The target is arsenate reductase (glutaredoxin) from Campylobacterales.

Target sequence: MSTIEIWHNNRCSKSRAAFNYLKEHDYSIVVREYLKELPSREELQLVLTKLNSKPSEIIRKKEKLFRELNLKDASEEELLEAMIKHPKLIERPIVVRADRAIIARPLELIEEIL

Starting minibinder sequence: SSAISRLKRELIRQLIRLARERGLSRGEIRRIAQAFEKRFDRAAEPVSSDEDIGRLERRMERRIKRAVRRALRRR

Folding the sequences together gives this model.
Amino acid sequence: MSTIEIWHNNRCSKSRAAFNYLKEHDYSIVVREYLKELPSREELQLVLTKLNSKPSEIIRKKEKLFRELNLKDASEEELLEAMIKHPKLIERPIVVRADRAIIARPLELIEEIL
Amino acid sequence: SSAISRLKRELIRQLIRLARERGLSRGEIRRIAQAFEKRFDRAAEPVSSDEDIGRLERRMERRIKRAVRRALRRR
């Protein structure tokens, strides 16, 4: 009954692997194209709650933009703001089911919420 | 190869299970699992024989234990 939402980037191999896994196992999937339909602060805060994670635990620290914005010593609030303004800083794929979420990186973590 | 892919998945599952048993947080587990996958992929690149797969498995099993132990010390 529950629908699985995936925060998907088709240019990312891990995101494609998670999507294909869900499709091959006949889950009902909603694709969240977070780079096209940018998440609000409220949506991002909700998904962080479902992940049981802080902004610093999901921000892509090896992304060039992270260095360009000088985020190394940023507060959790500053990291949240950076991800709102620049969603490519959000680690992917995020897989959401009801009140829980995981980042399927590596893919095997997807098994935690299925 | 198919055998190497199966080994990778098995070892990642072992790492996740051990880390959870030891009380690591979801963030900590993801961090060490990601690092482990990268190490596995590098170590697996030259592997072409069944004997080499056995050596890869033993080496990477030792790294699972080290990775979890190291994460526990950082707390």

Every structure and effect described here comes from computational prediction, and none is measured.

The binder's Ile16 rests against the target's Glu108 and Leu109, while its Ile29 only grazes Leu109. Do I16V and I29L together leave binding increased, decreased or unchanged?

Predicted binding decreases, so the starting design stays. Leu29 now sits against target Leu109, but Val16 makes only glancing contact with Leu109 and Glu112. Shortening residue 16 may cost more packing than residue 29 gains, though neither substitution is tested alone.

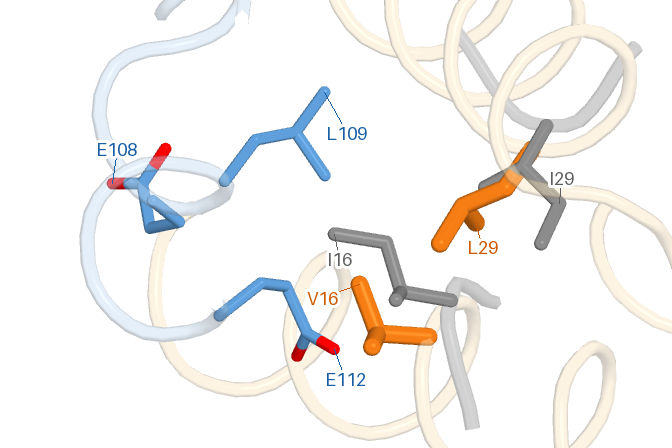
I16V and I29L are shown with old side chains in gray, new ones in orange, and target Glu108, Leu109 and Glu112 in blue. In every panel, a dashed line is a polar contact in that particular model; the text follows the consensus of the predictions, so the two can differ.

Arg74, in the binder's third helix, has no steady contact with the target. Does R74A damage the interface?

No, binding likely holds. Alanine makes no lasting contact either, which probably explains why the charge is dispensable. The substitution is not kept.

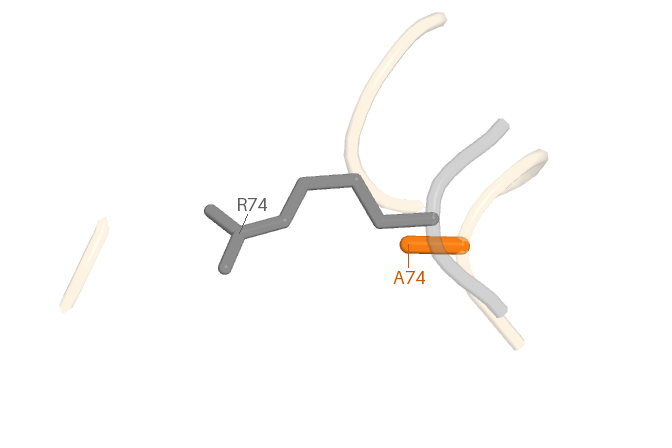
R74A is shown, with no target residue close enough to draw.

Ala33, in the binder's second helix, lies against target Pro106. Would the A33Q variant be preferred over the best design so far?

No, the existing design is predicted to bind far better. The variant cannot be placed on the target with confidence, so its contacts are unknown. A plausible reason is that the space beside Pro106 fits a methyl group but not a longer, polar side chain.

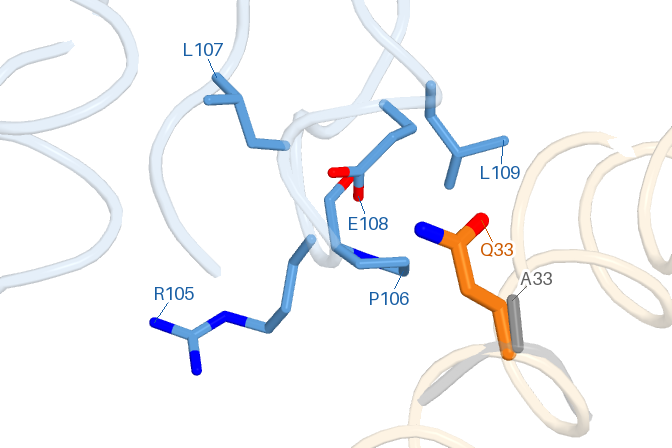
The A33Q variant is laid onto the earlier design's pose, beside target residues Arg105 through Leu109.

The binder's Ala35, also in the second helix, does not engage the target. Does A35R raise binding, lower it or leave it unchanged?

Predicted binding is about the same, and alanine stays. Arginine finds no partner, suggesting that this position faces away from the interface.

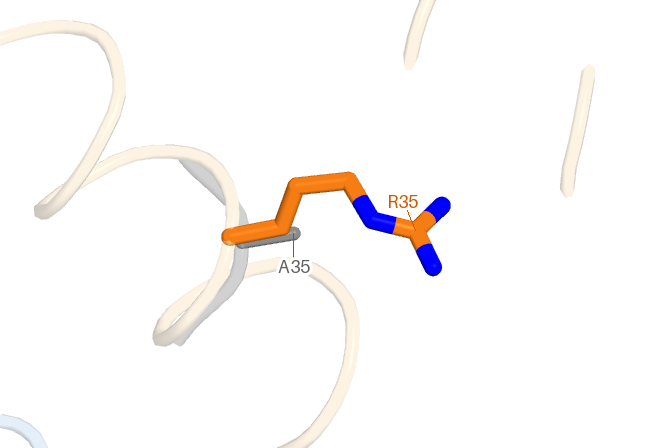
A35R appears without any nearby target residue.

In the binder's second helix, Arg26 hydrogen-bonds to the backbone of target Ala101 but lies near the like charge of target Arg100. Binder Gln34 leans on target Arg105. Do R26L and Q34E harm the interface?

No, they likely benefit binding, and both are carried forward. Leu26 packs against target Ile102, Glu34 adds a salt bridge to the existing contact with Arg105, and binder Arg20 gains packing against target Glu112. Relieving a repulsion and pairing opposite charges could both help, but this trial cannot divide the credit.

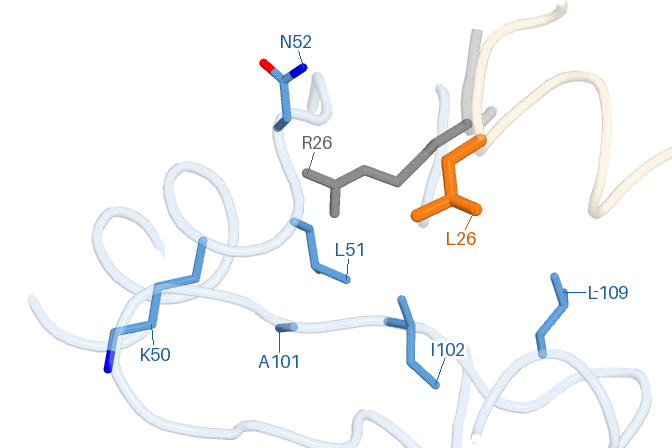
R26L is shown among target Lys50, Leu51, Asn52, Ala101, Ile102 and Leu109.

Arg30, in the binder's second helix, hydrogen-bonds to the backbone of target Glu57 and lies along target Ile103 and Leu109. Would R30F engage the target better than the best design so far?

No, its predicted binding is far worse, and arginine stays. Phe30 touches target Glu91, Ile103, Arg105 and Leu109. Elsewhere, binder Leu26 meets target Glu112, and binder Arg20 comes near the positive target Arg100. The ring offers packing but cannot replace the backbone hydrogen bond, which may be an important anchor.

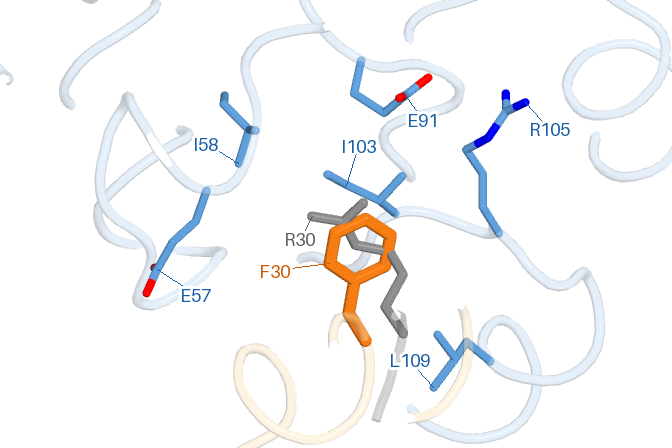
R30F is shown with target Glu57, Ile58, Glu91, Ile103, Arg105 and Leu109.

Pro46 sits in a binder loop with no stable target contact. Is binding increased, decreased or unchanged by P46G?

It is essentially unchanged in the prediction, so proline stays. Glycine also makes no contact, and any added flexibility seems to matter little.

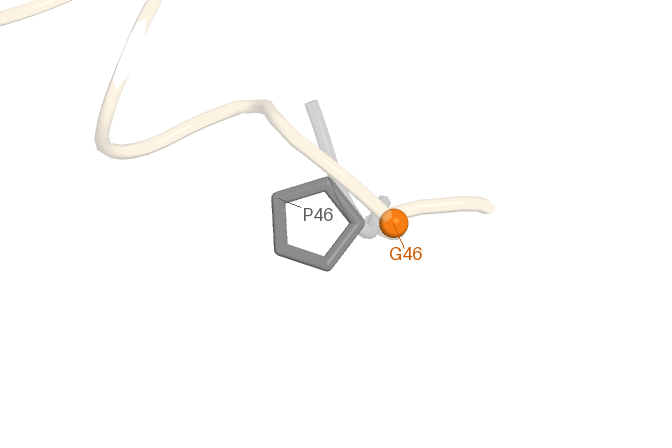
P46G is shown, with the target out of range.

Gly27, in the binder's second helix, has no consistent contact with the target. Does G27Y damage the interface?

No, binding likely improves, and the substitution is kept. Tyr27 settles against target Glu57. Its broad ring probably extends the interface by reaching a surface that glycine, lacking a side chain, leaves uncovered.

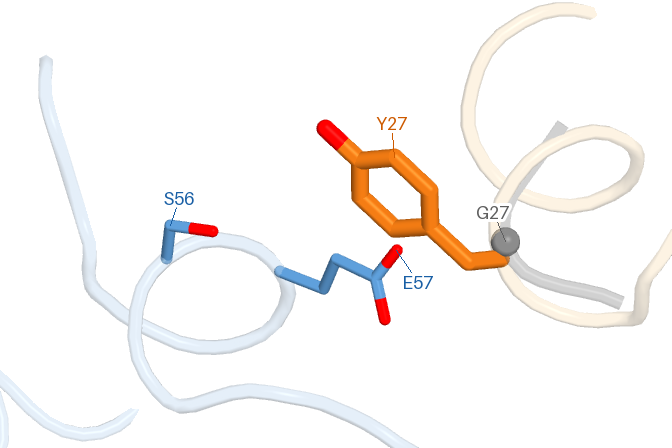
G27Y is shown beside target Ser56 and Glu57.

Arg9, in the binder's first helix, just brushes target Glu108. Would the R9S variant be preferred over the best design so far?

Yes, it is predicted to bind better and is carried forward. Ser9 sits against Glu108 and hydrogen-bonds to it. Arginine might seem the natural partner for glutamate, but a short side chain with a hydroxyl apparently suits this geometry better.

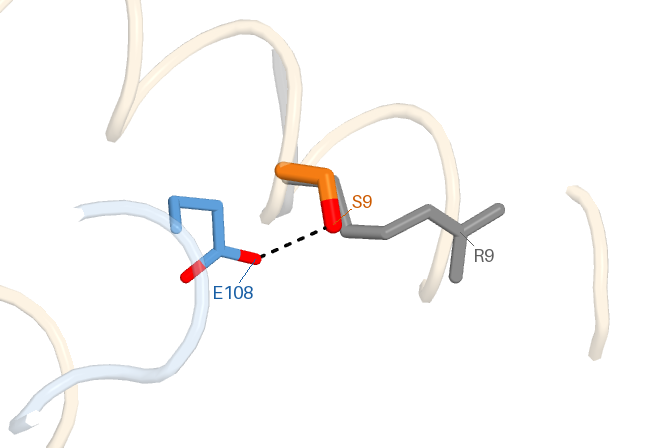
R9S is shown next to target Glu108.

Binder Ser9 hydrogen-bonds to target Glu108, and Glu37, in the binder's second helix, forms a salt bridge with target Lys14. Do S9I and E37L strengthen binding, weaken it or leave it alone?

Predicted binding drops sharply, and neither is kept. Ile9 rests on target Glu111, and Leu37 on target Pro106 and Glu108. The binder's Ile12, Arg13 and Glu34 lose their packing against target Pro106, Glu111 and Arg105, respectively. Removing the polar interactions may let the helices slip, though the share due to each substitution is unknown.

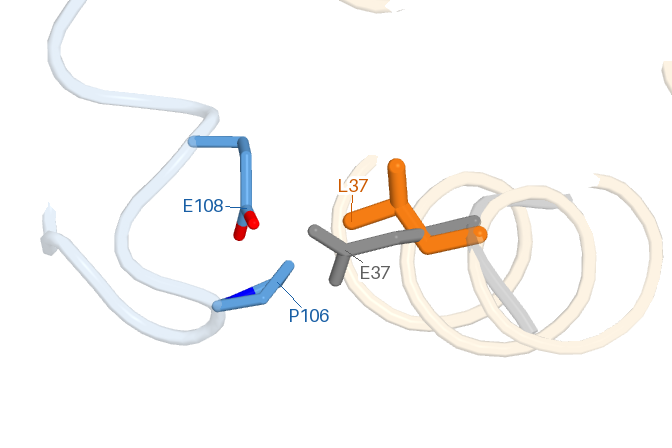
E37L is shown near target Pro106 and Glu108, with the old binder laid onto the new pose.

In the best design so far, binder Glu37 still pairs with target Lys14. Does E37K alone hurt the interface?

Yes, binding likely suffers greatly, so glutamate stays. Lys37 puts a positive charge near Lys14. Binder Ser9 also loses its packing against target Glu108, and binder Glu34 its salt bridge with target Arg105. Together with the leucine variant, this suggests that the pairing with Lys14 helps hold the wider interface in place.

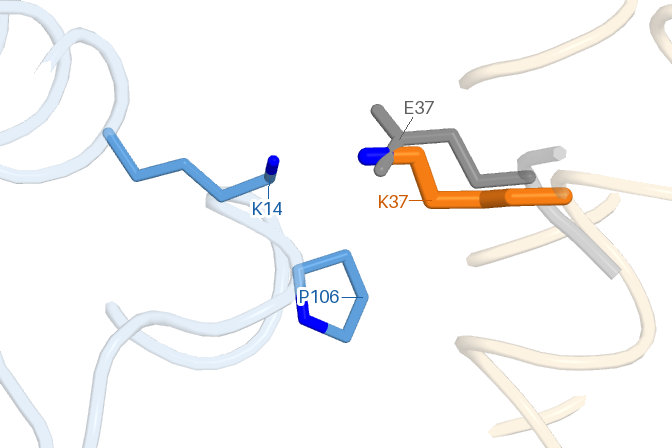
E37K is shown with target Lys14 and Pro106.

Neither Glu10, in the binder's first helix, nor Arg75, at its tail, steadily touches the target. Would a variant with E10M and R75Q be preferred?

No, neither design is predicted to bind appreciably better, and the pair is dropped. Met10 and Gln75 also stay clear of the target, which likely accounts for the tie.

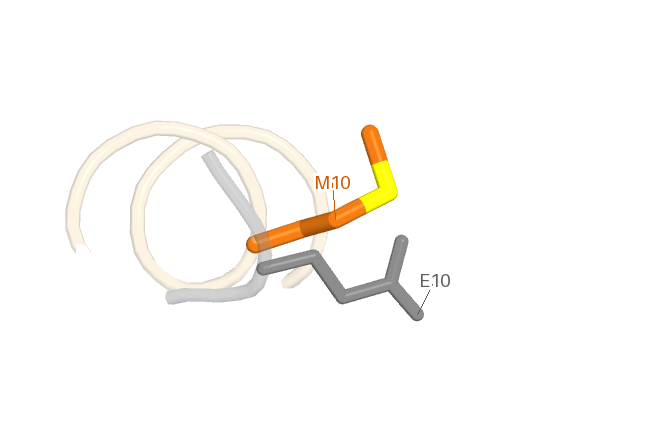
E10M is shown, with no target residue nearby.

Asp50 and Arg59 lie in the binder's third helix, without lasting target contacts. Is binding increased, decreased or unchanged with D50P and R59L?

Computed binding is roughly unchanged, and neither is adopted. Pro50 and Leu59 remain off the interface. Binder Ile16 loses its packing against target Glu112, apparently at little cost.

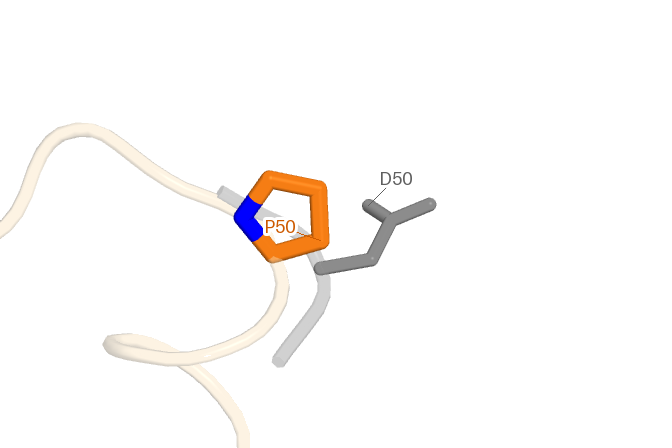
D50P appears with no target residue in view.

Arg55 is another third-helix binder residue with no regular target partner. Does R55L impair the interface?

No, binding is expected to hold, though the substitution is not kept. Leu55 finds no partner either, so its hydrophobic side chain presumably adds nothing to the interface.

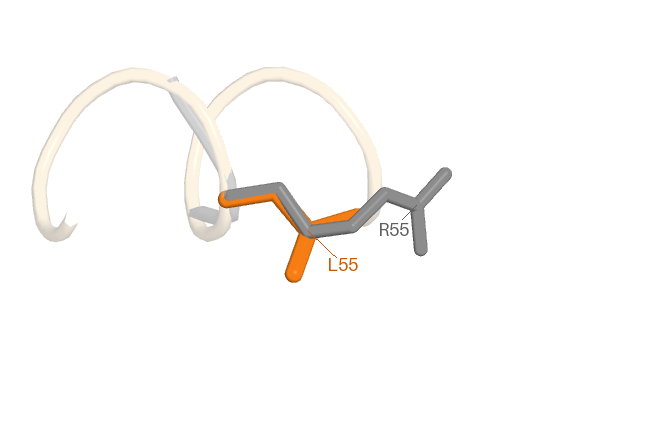
R55L is shown, with the target too distant to draw.

Binder Arg59 remains outside the interface in the best design so far. Would R59L on its own be preferred?

No, predicted binding is about equal, and arginine stays. Leu59 again makes no steady contact. This suggests that the earlier tie with D50P is not hiding large opposing effects.

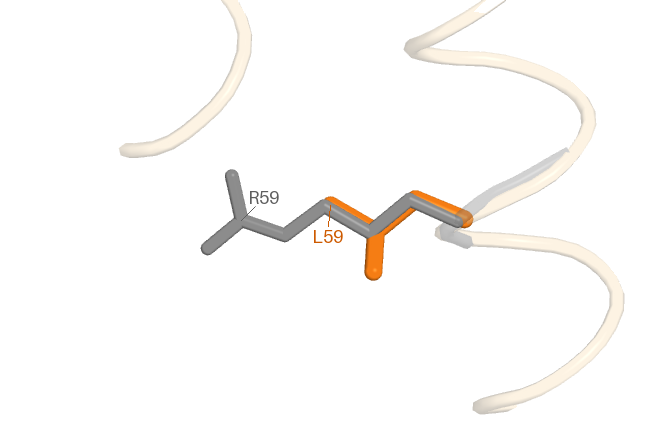
R59L is shown without neighboring target residues.

Arg70, late in the binder's third helix, makes no sustained target contact. Does R70E raise binding, lower it or leave it unchanged?

Modelled binding is about the same, and the substitution is set aside. Glu70 has no target partner, which is probably why this charge reversal is tolerated when the one at position 37 is not.

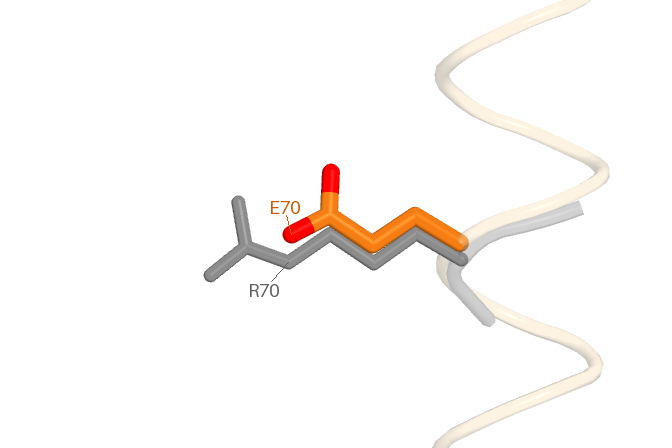
R70E is shown, with no target residue within reach.

The binder's Glu45, in the second helix, and Leu56, in the third, both lack steady target contacts. Do E45V and L56V damage the interface?

No, binding likely holds, but neither is carried forward. Neither valine engages the target. Binder Ile16 again loses its packing against target Glu112, further suggesting that this particular contact is dispensable.

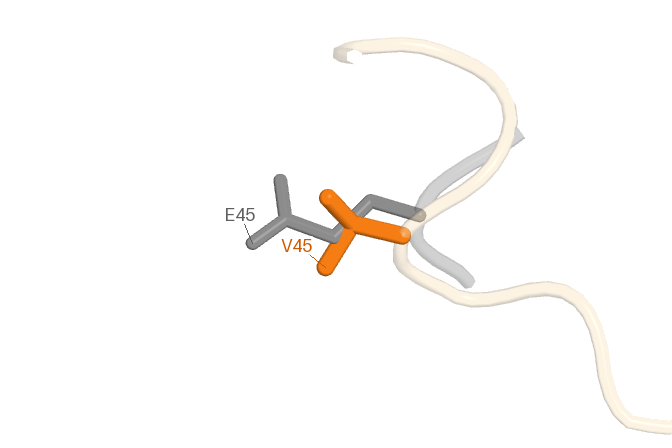
E45V appears with no target residue close by.

Ser5, early in the binder's first helix, has no stable hold on the target. Would S5E be favored over the best design so far?

No, the two are expected to bind similarly, so serine stays. Glu5 makes no steady contact and seems too far from the target's charges to matter.

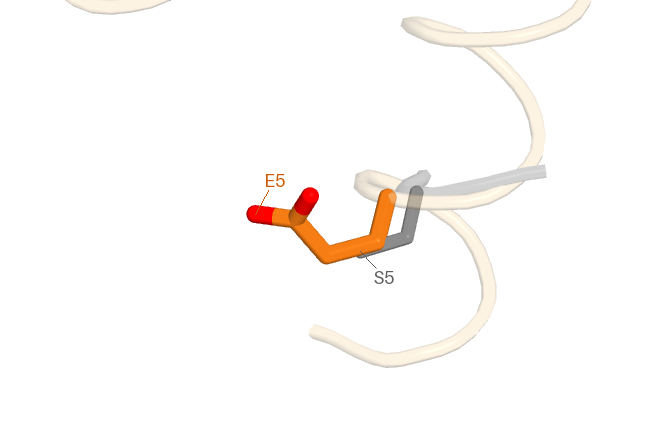
S5E is shown, with no target residue near enough to include.

Binder Ala33 still lies against target Pro106. Is binding increased, decreased or unchanged by A33R?

Predicted binding is greatly decreased, and alanine stays. The binder adopts a different pose, in which Arg33 packs against target Glu111 and forms a salt bridge with it. As with glutamine, the larger side chain probably cannot fit beside Pro106, and a new salt bridge does not appear to make up for the lost arrangement.

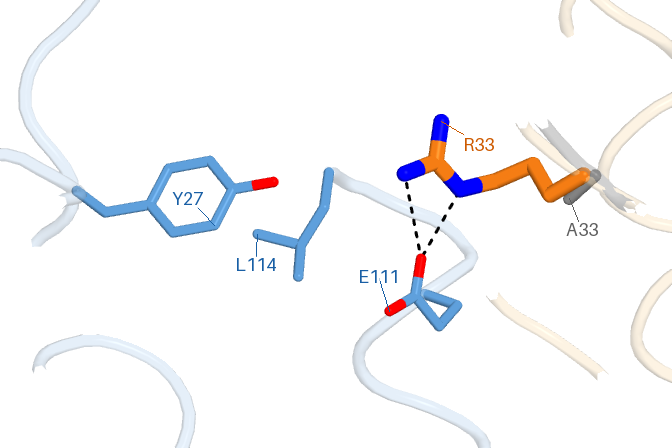
A33R is shown with the target's Tyr27, Glu111 and Leu114, the old binder being laid onto the new pose.

The best design overall carries R9S, R26L, G27Y and Q34E. It is predicted to bind far better than the starting design, and its interface is modelled with confidence.

Final sequence: SSAISRLKSELIRQLIRLARERGLSLYEIRRIAEAFEKRFDRAAEPVSSDEDIGRLERRMERRIKRAVRRALRRR

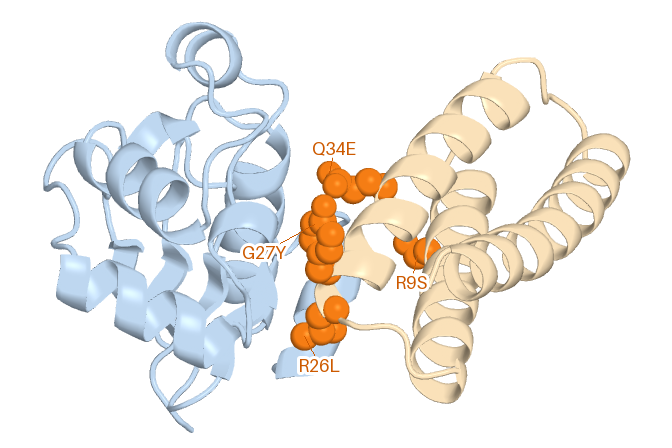
The final complex shows the target in pale blue and the binder in pale orange, with side chains that differ from the start as orange spheres.

The predictions favor a binder that lays two helices across the target's Ile103, Pro106 and Leu109 and matches the charges around them. On the binder's first helix, this means a small hydrogen-bonding serine at position 9 for target Glu108, with hydrophobic Ile12 and Ile16 covering the target's Pro106, Glu108 and Leu109. Binder Arg13 and Arg20 supply positive partners for target Glu111 and Glu112, although they, like Ile12, are never varied.

On the second helix, the predictions favor a small alanine at 33 against target Pro106, an arginine at 30 that reaches the backbone of target Glu57, and an acidic residue at 37 for target Lys14. Tyrosine at 27 adds useful packing against Glu57. Leucine at 26 and glutamate at 34 are favored as a pair, though only Glu34, bridging to target Arg105, has a clear contact in the final complex.

The changes to avoid are bulk at 33, phenylalanine at 30 and positive charge at 37, along with the pairs S9I with E37L and I16V with I29L. Substitutions that leave a residue out of contact with the target, including all those tried in the third helix, make little predicted difference.